# Mutating a minibinder against a Bacteroidales ATP-binding protein

The target was an ATP-binding protein from Bacteroidales.

Target sequence: MTLLQFRPVVGRLDEILDMLMHSREVTSHPSLSYALRLVSEEIIVNIINYAYPQETDGYLTLCLWDEGGEIVLEFIDGGVPFNPLAKADPDISLPPEQREIGGLGIFLVREMMDDVAYAYVNKENRLTIKKKYPQSEDEPV

Starting binder: MKRFNVKVFGPDGDMAAASFRAPSREEALAILRQAARESPSDEETIARIKELFEELGLPFSDNLDDLNQ

Predicted starting complex, target first:
């Protein structure tokens, strides 16, 4: 199980995504890499923009594990409560003037992942995504 | 006990890597959350994680390979 924890600042997004993509759980399933990177980018940008609107002392923790047939990735922040899944209408729910980049991202998360769930637990936002993989195709040596 | 590999990143790209064991993901996350809230910098956060693990008597190593299953 891999844990990544960092301060939620925009200038480090590519570095964070590169480390996530080089984790053992992802490198063992390279066919999932593109989808996980794209979805993770959208989620991290949303957390930076909405969970910590003024503060840089926050945190973002990624918890990544393999459940035997699927990769699970959990995004955890201690910011203000924000459920990105409540934005069911991506073309009208994100006003273009404010967050155009993030407006379609949650739609893509739902399209590309096999499961997406949100909870607010113990003063934390927790967004969980799951992506299934074919078990027999990526047999380790 | 479950094994966790953790990487903590500073605002300047500094990274610390560690391995530890905890009874559950929730207990591991509680320690990481507490360290992040108590520490104003990433260097202090890593040092605080180590202290919290020592206080709880949980295995912690600065080497990712030391705490194999």
């Amino acid at each position: 199980m891999t844990l990544l924890q960092f301060r939620p600042v925009v200038g480090r997004l590519d570095e964070i995504l590169d480390m996530l993509m080089h984790s053992r759980e992802v490198t063992s399933h390279p066919s999932l890499s593109y989808a996980l990177r794209l979805v993770s980018e959208e989620i991290i940008v949303n957390i930076i923009n909405y969970a910590y609107p003024q503060e840089t002392d926050g945190y973002l923790t990624l918890c990544l594990w393999d459940e035997g047939g699927e990769i699970v990735l959990e995004f955890i922040d201690g910011g203000v409560p924000f459920n990105p899944l409540a934005k069911a209408d991506p073309d009208i729910s994100l006003p273009p003037e404010q967050r155009e980049i993030g407006g379609l991202g949650i739609f893509l998360v739902r399209e590309m992942m096999d499961d997406v769930a949100y909870a607010y637990v113990n003063k934390e936002n927790r967004l969980t995504i799951k992506k299934k993989y074919p078990q027999s195709e990526d047999e380790p040596v | 006990m479950k094994r966790f590999n953790v990487k903590v990143f500073g605002p300047d790209g500094d990274m610390a890597a560690a391995s530890f064991r905890a009874p559950s993901r929730e207990e591991a996350l509680a320690i990481l959350r507490q360290a992040a809230r108590e520490s104003p910098s990433d260097e202090e956060t890593i040092a605080r994680i180590k202290e919290l693990f020592e206080e709880l008597g949980l295995p912690f190593s600065d080497n990712l390979d030391d705490l194999n299953q």

All structures and binding outcomes here were predicted by computer rather than measured.

## 1. F9→Q

Binder residue F9, in the first strand, had no assignable contacts because the starting design could not be placed reliably on the target. F9→Q left the predicted interaction about the same. The mutant also lacked a clear placement, so the starting design remained the reference, the best binder so far.

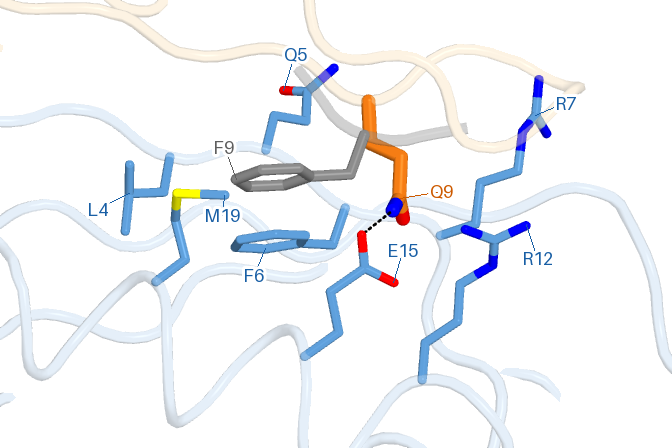
F9→Q, with the old side chain gray, the new one orange, and target L4, Q5, F6, R7, R12, E15 and M19 blue. Here and below, any dashes link polar atoms that lie close in one sampled model; some don't hold up in repeat predictions, and the text doesn't count them.

## 2. K7→Y

K7, on the same strand, likewise had no defined partners. With K7→Y, the binder was predicted to bind far more strongly and became the reference. Y7 lay against target T2 and M19, and its backbone hydrogen-bonded to that of target L3 and Q5. The aromatic ring probably suited this partly nonpolar patch better than a flexible, charged lysine, helping the strands pair.

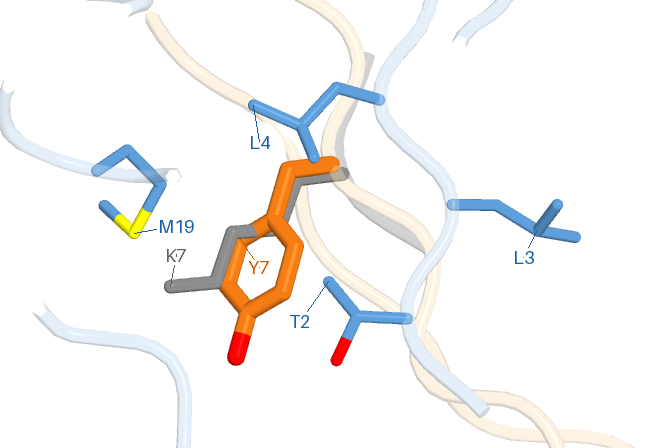
K7→Y beside target T2, L3, L4 and M19.

## 3. G10→Y, S19→A and R25→K

G10's backbone hydrogen-bonded to target R12, while S19, in the second strand, had no consistent partner. R25, in the first helix, touched target C63 and W65 and formed a salt bridge with E74.

This variant bound better in the prediction, and all three mutations were carried forward. Y10 and K25 kept the old contacts, and A19 stayed uninvolved. K25 added target M1 but sat near the similarly charged R126, while binder P11 reached target R7. No single mutation could be credited.

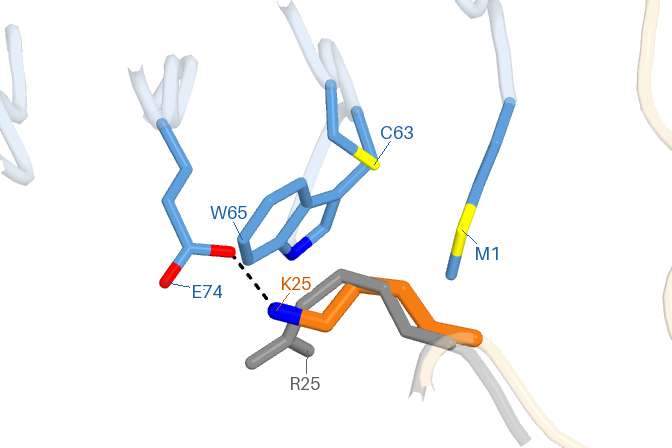
R25→K with target M1, C63, W65 and E74.

## 4. F9→Y

F9 now nestled against target L4 and the helical residues E15, I16 and M19, its backbone paired with Q5. F9→Y weakened the predicted interaction and was dropped. Tyrosine kept those contacts and added target F6, so lost contacts were not the explanation. Its hydroxyl may have been costly to bury.

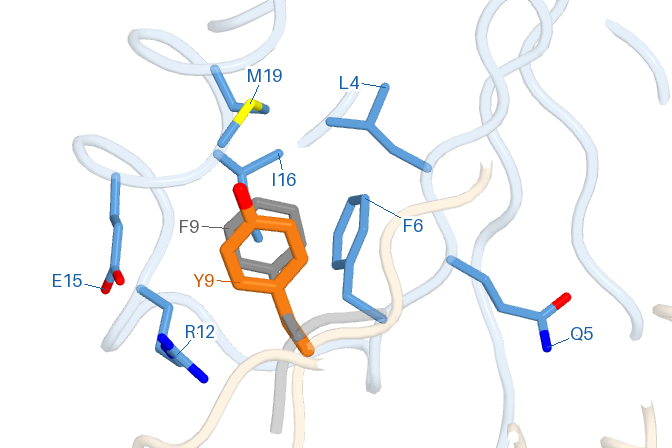
F9→Y among target L4, F6, E15, I16 and M19.

## 5. F9→K, L32→I and E44→D

Besides F9, this mutant changed L32, which rested on target L3 and Q5 from the first helix, and E44, off the interface in the second helix. It was expected to bind far more weakly than the reference.

K9 only grazed target Q5 and M19, I32 kept just L3, and binder G13 and D14 lost their hydrogen bonds to target R12. A charge in F9's greasy site was a plausible cause, though not tested alone.

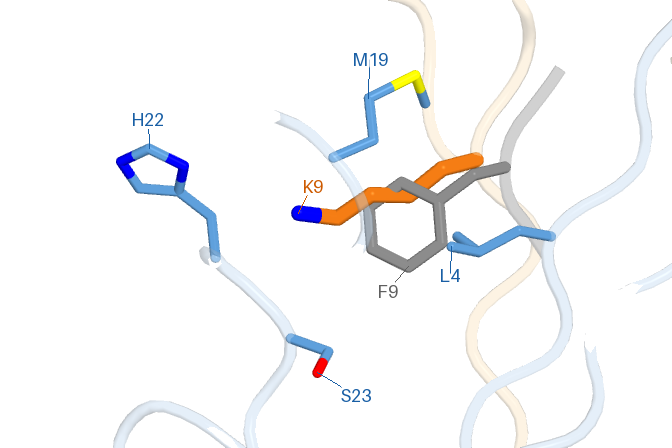
F9→K, with the old binder laid onto the new pose, near target L4, M19, H22 and S23.

## 6. F4→M

F4, early in the first strand, leaned on target M1 and L3. The F4→M variant was predicted to bind worse. Methionine kept both partners, but binder R37 and S39 lost hydrogen bonds to target Y59 and R7, respectively. A rigid ring may have held the binder in position better.

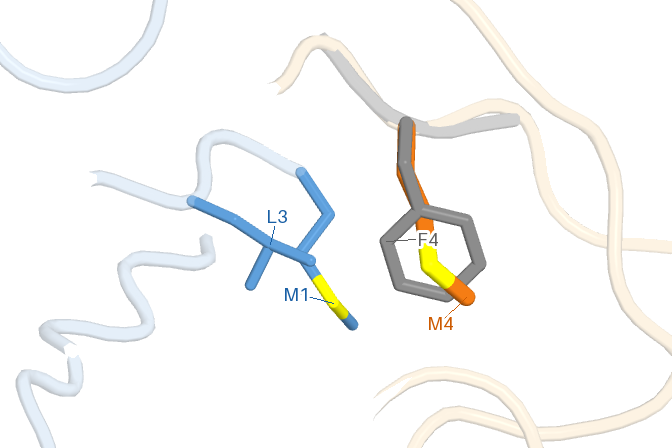
F4→M against target M1 and L3.

## 7. N5→W, A28→F and R33→N

N5 paired its backbone with target M1 and L3. In the first helix, A28 brushed target L3, and R33 formed a salt bridge with target E124, near R126. Together, the mutations greatly weakened the computed interaction.

W5 preserved the pairing, and N33 traded the salt bridge for hydrogen bonds to target Q5, T61 and E124. F28 pressed on target L3, which binder F20 no longer did. Crowding or the missing charge could have been responsible.

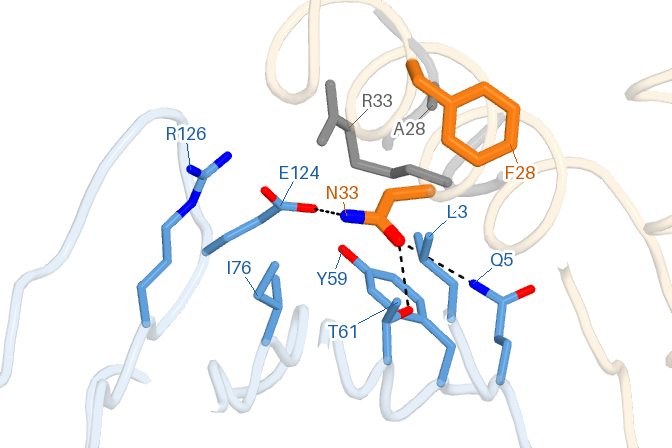
R33→N and A28→F with target L3, Q5, Y59, T61 and E124.

## 8. F4→L, Y7→S and A36→M

F4 touched target M1 and L3, Y7 covered target T2 and M19, and A36, in the first helix, met target Y59. This binder's predicted binding was far weaker than the reference's, with no reliable placement. Removing two aromatic rings from the pairing strand probably hurt, though A36→M may have contributed.

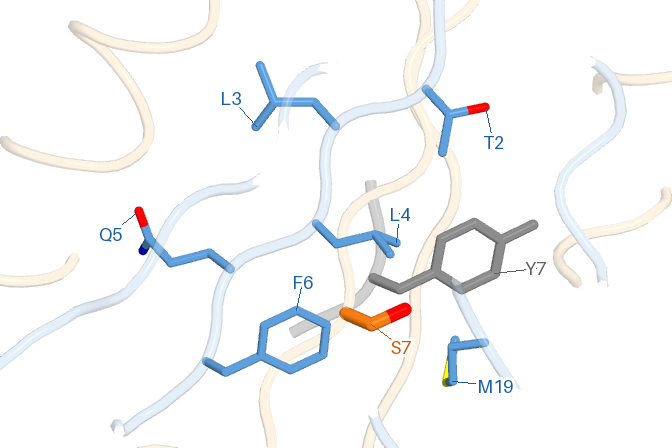
Y7→S near target T2, L3, L4, Q5, F6 and M19.

## 9. L32→K

L32 sat against the target strand at L3 and Q5. The L32→K variant bound far worse in the prediction. Lysine hydrogen-bonded to target T61 instead, and binder F20, R37 and S39 lost contacts. The new polar bond apparently could not replace leucine's nonpolar packing.

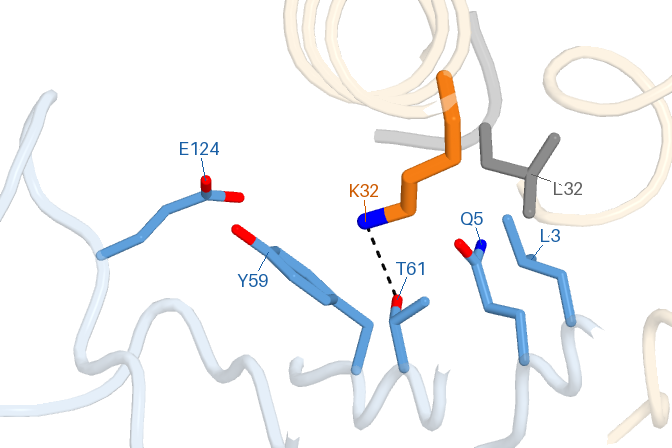
L32→K with target L3, Q5, Y59, T61 and E124.

## 10. F4→V, F9→I and L32→Y

F4 and L32 both touched target L3, while F9 reached the target helix. Mutating them together sharply weakened the modelled interaction.

V4 kept its partners, and Y32 added target T61 and a hydrogen bond to Q5. I9 touched target F6 and M19 but lost L4, E15 and I16, and nearby backbone bonds to target R12 disappeared. Isoleucine may have been too short for this site.

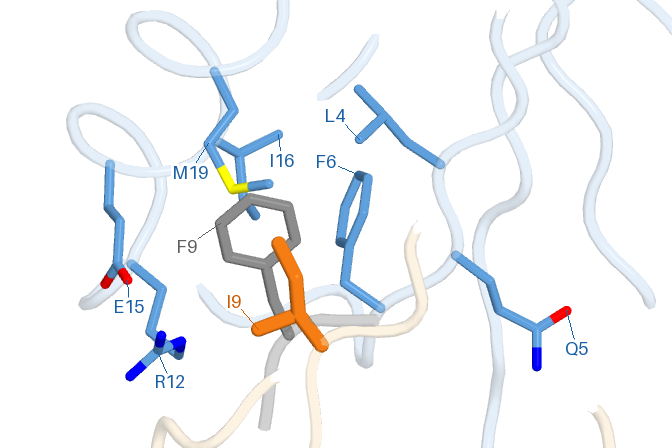
F9→I among target L4, F6, R12, E15, I16 and M19.

## 11. N5→P

N5 held target M1 and L3 through backbone hydrogen bonds. With proline there, the binder was expected to bind far more weakly than the reference and had no dependable position. Proline lacks a backbone NH and fits strands poorly, so it probably broke the pairing.

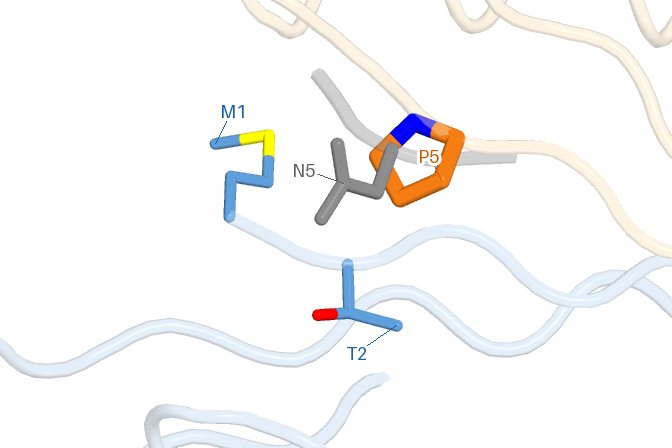
N5→P beside target M1 and T2.

## 12. F4→N

F4's ring lay on the nonpolar target residues M1 and L3. The F4→N variant was predicted to bind far worse, and no clear binding arrangement emerged. Small, polar asparagine likely gave up hydrophobic packing that methionine had partly preserved.

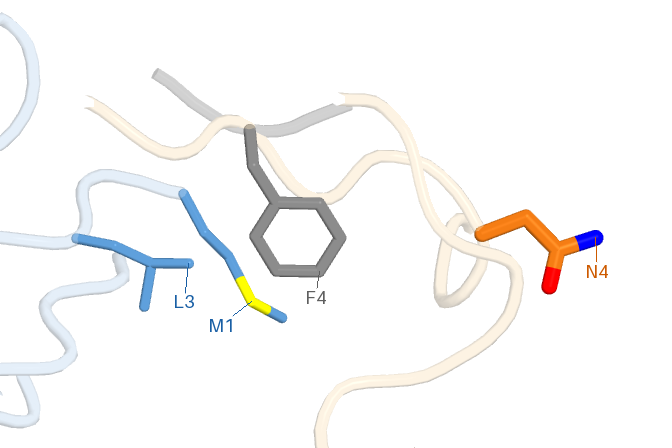
F4→N, with the mutant laid onto the earlier design's pose, beside target M1 and L3.

## 13. R3→H, M15→Q and L32→T

R3 paired its backbone with target M1, M15 skimmed target R12 and M19 from the second strand, and L32 rested on target L3 and Q5. These mutations greatly weakened the predicted interaction.

H3 kept the pairing and Q15 stayed peripheral. T32 hardly reached its partners, and binder F20, A36 and R37 lost contacts. The smaller, more polar residue at position 32 was a reasonable but unproven suspect.

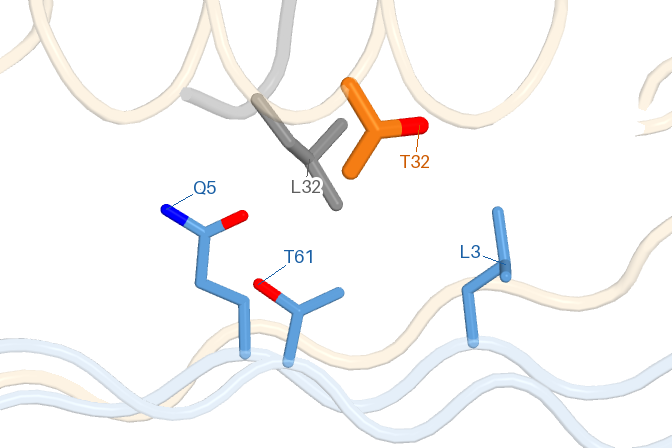
L32→T with target L3, Q5 and T61.

## 14. I49→M

I49, in the second helix, had no lasting contact with the target. The I49→M binder was predicted to bind far more strongly and became the reference.

M49 also stayed off the interface. Binder Y7 gained target L4 and binder F9 gained target F6, while binder L32 lost target L3 and binder A36 and R37 lost target Y59. Repacking within the binder may have seated its first strand better, but the contacts alone did not explain so large a gain.

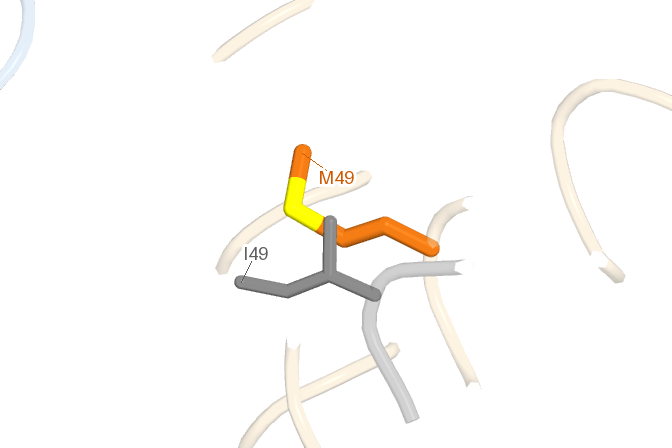
I49→M, with no target residue close enough to draw.

## 15. K2→F, V6→L and D14→W

In the first strand, K2 touched target M1 and V6 touched target L3. In the second, D14's backbone bonded to target R12. The variant's predicted binding was worse. All three replacements kept the same partners, leaving the decline unexplained.

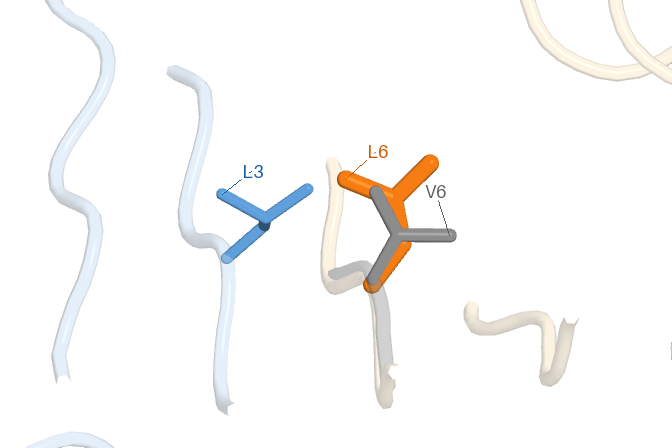
V6→L against target L3.

## 16. R3→G, E26→L and R33→Q

R3 paired with target M1. From the first helix, E26 and R33 formed salt bridges with target R126 and E124, respectively, and R33 also engaged target Q5, Y59 and T61. The mutations greatly weakened the computed interaction, leaving no trustworthy placement. Losing both salt bridges could account for this, as could glycine loosening the strand.

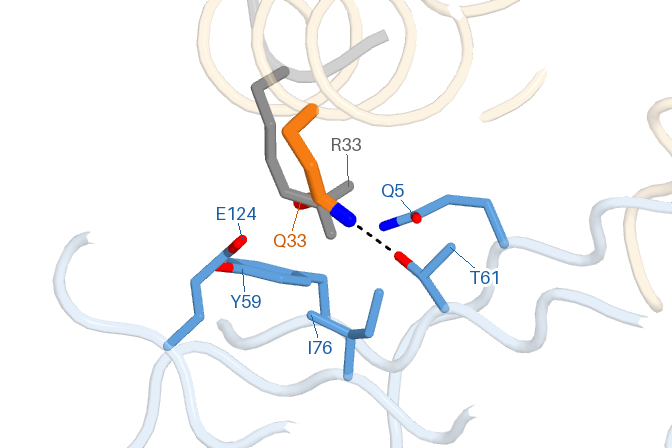
R33→Q with target Q5, Y59, T61, I76 and E124.

## 17. V8→L, M15→S and L29→I

V8 grazed target Q5, M15 grazed target R12 and M19, and L29, in the first helix, rested on target I76. This binder was expected to bind about as strongly as the reference, which was retained. The new residues made only glancing contacts, and binder Y7 and F9 lost target L4 and F6, respectively. The mutated positions seemed tolerant of these swaps.

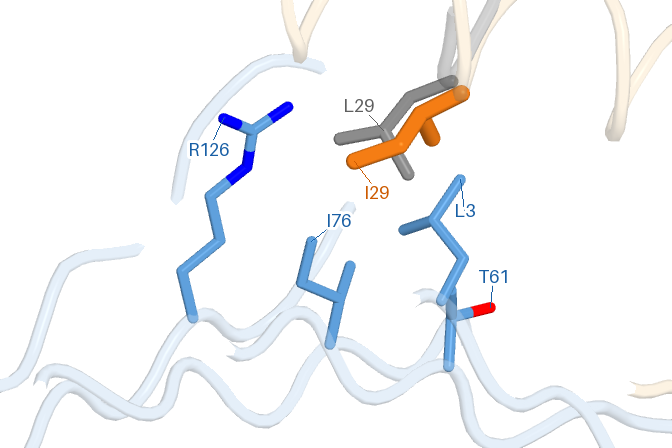
L29→I with target L3, T61, I76 and R126.

## What the predictions favored

The best design was mutant 14, which carried K7→Y, G10→Y, S19→A, R25→K and I49→M and was predicted to bind far better than the start.

Final binder: MKRFNVYVFYPDGDMAAAAFRAPSKEEALAILRQAARESPSDEETIARMKELFEELGLPFSDNLDDLNQ

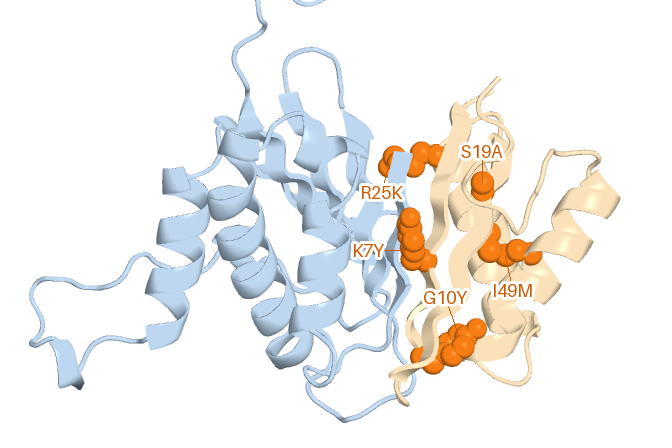
The final complex, with the target pale blue, the binder pale orange and side chains that differ from the start as orange spheres.

The predictions favored a binder strand paired with target M1, L3 and Q5, carrying aromatic side chains at positions 4, 7 and 9. Phenylalanine did best at 4 and 9, and tyrosine at 7. On the binder's first helix, they favored leucine at 32, and the best design had K25, E26 and R33 facing the opposite charges of target E74, R126 and E124, though those pairs were never tested singly. Methionine at 49 helped from outside the interface.

The predictions argued against proline in the pairing strand, against replacing the ring at 4, and against added polarity at 9 or charge at 32. Extra contacts alone were no guarantee of better predicted binding.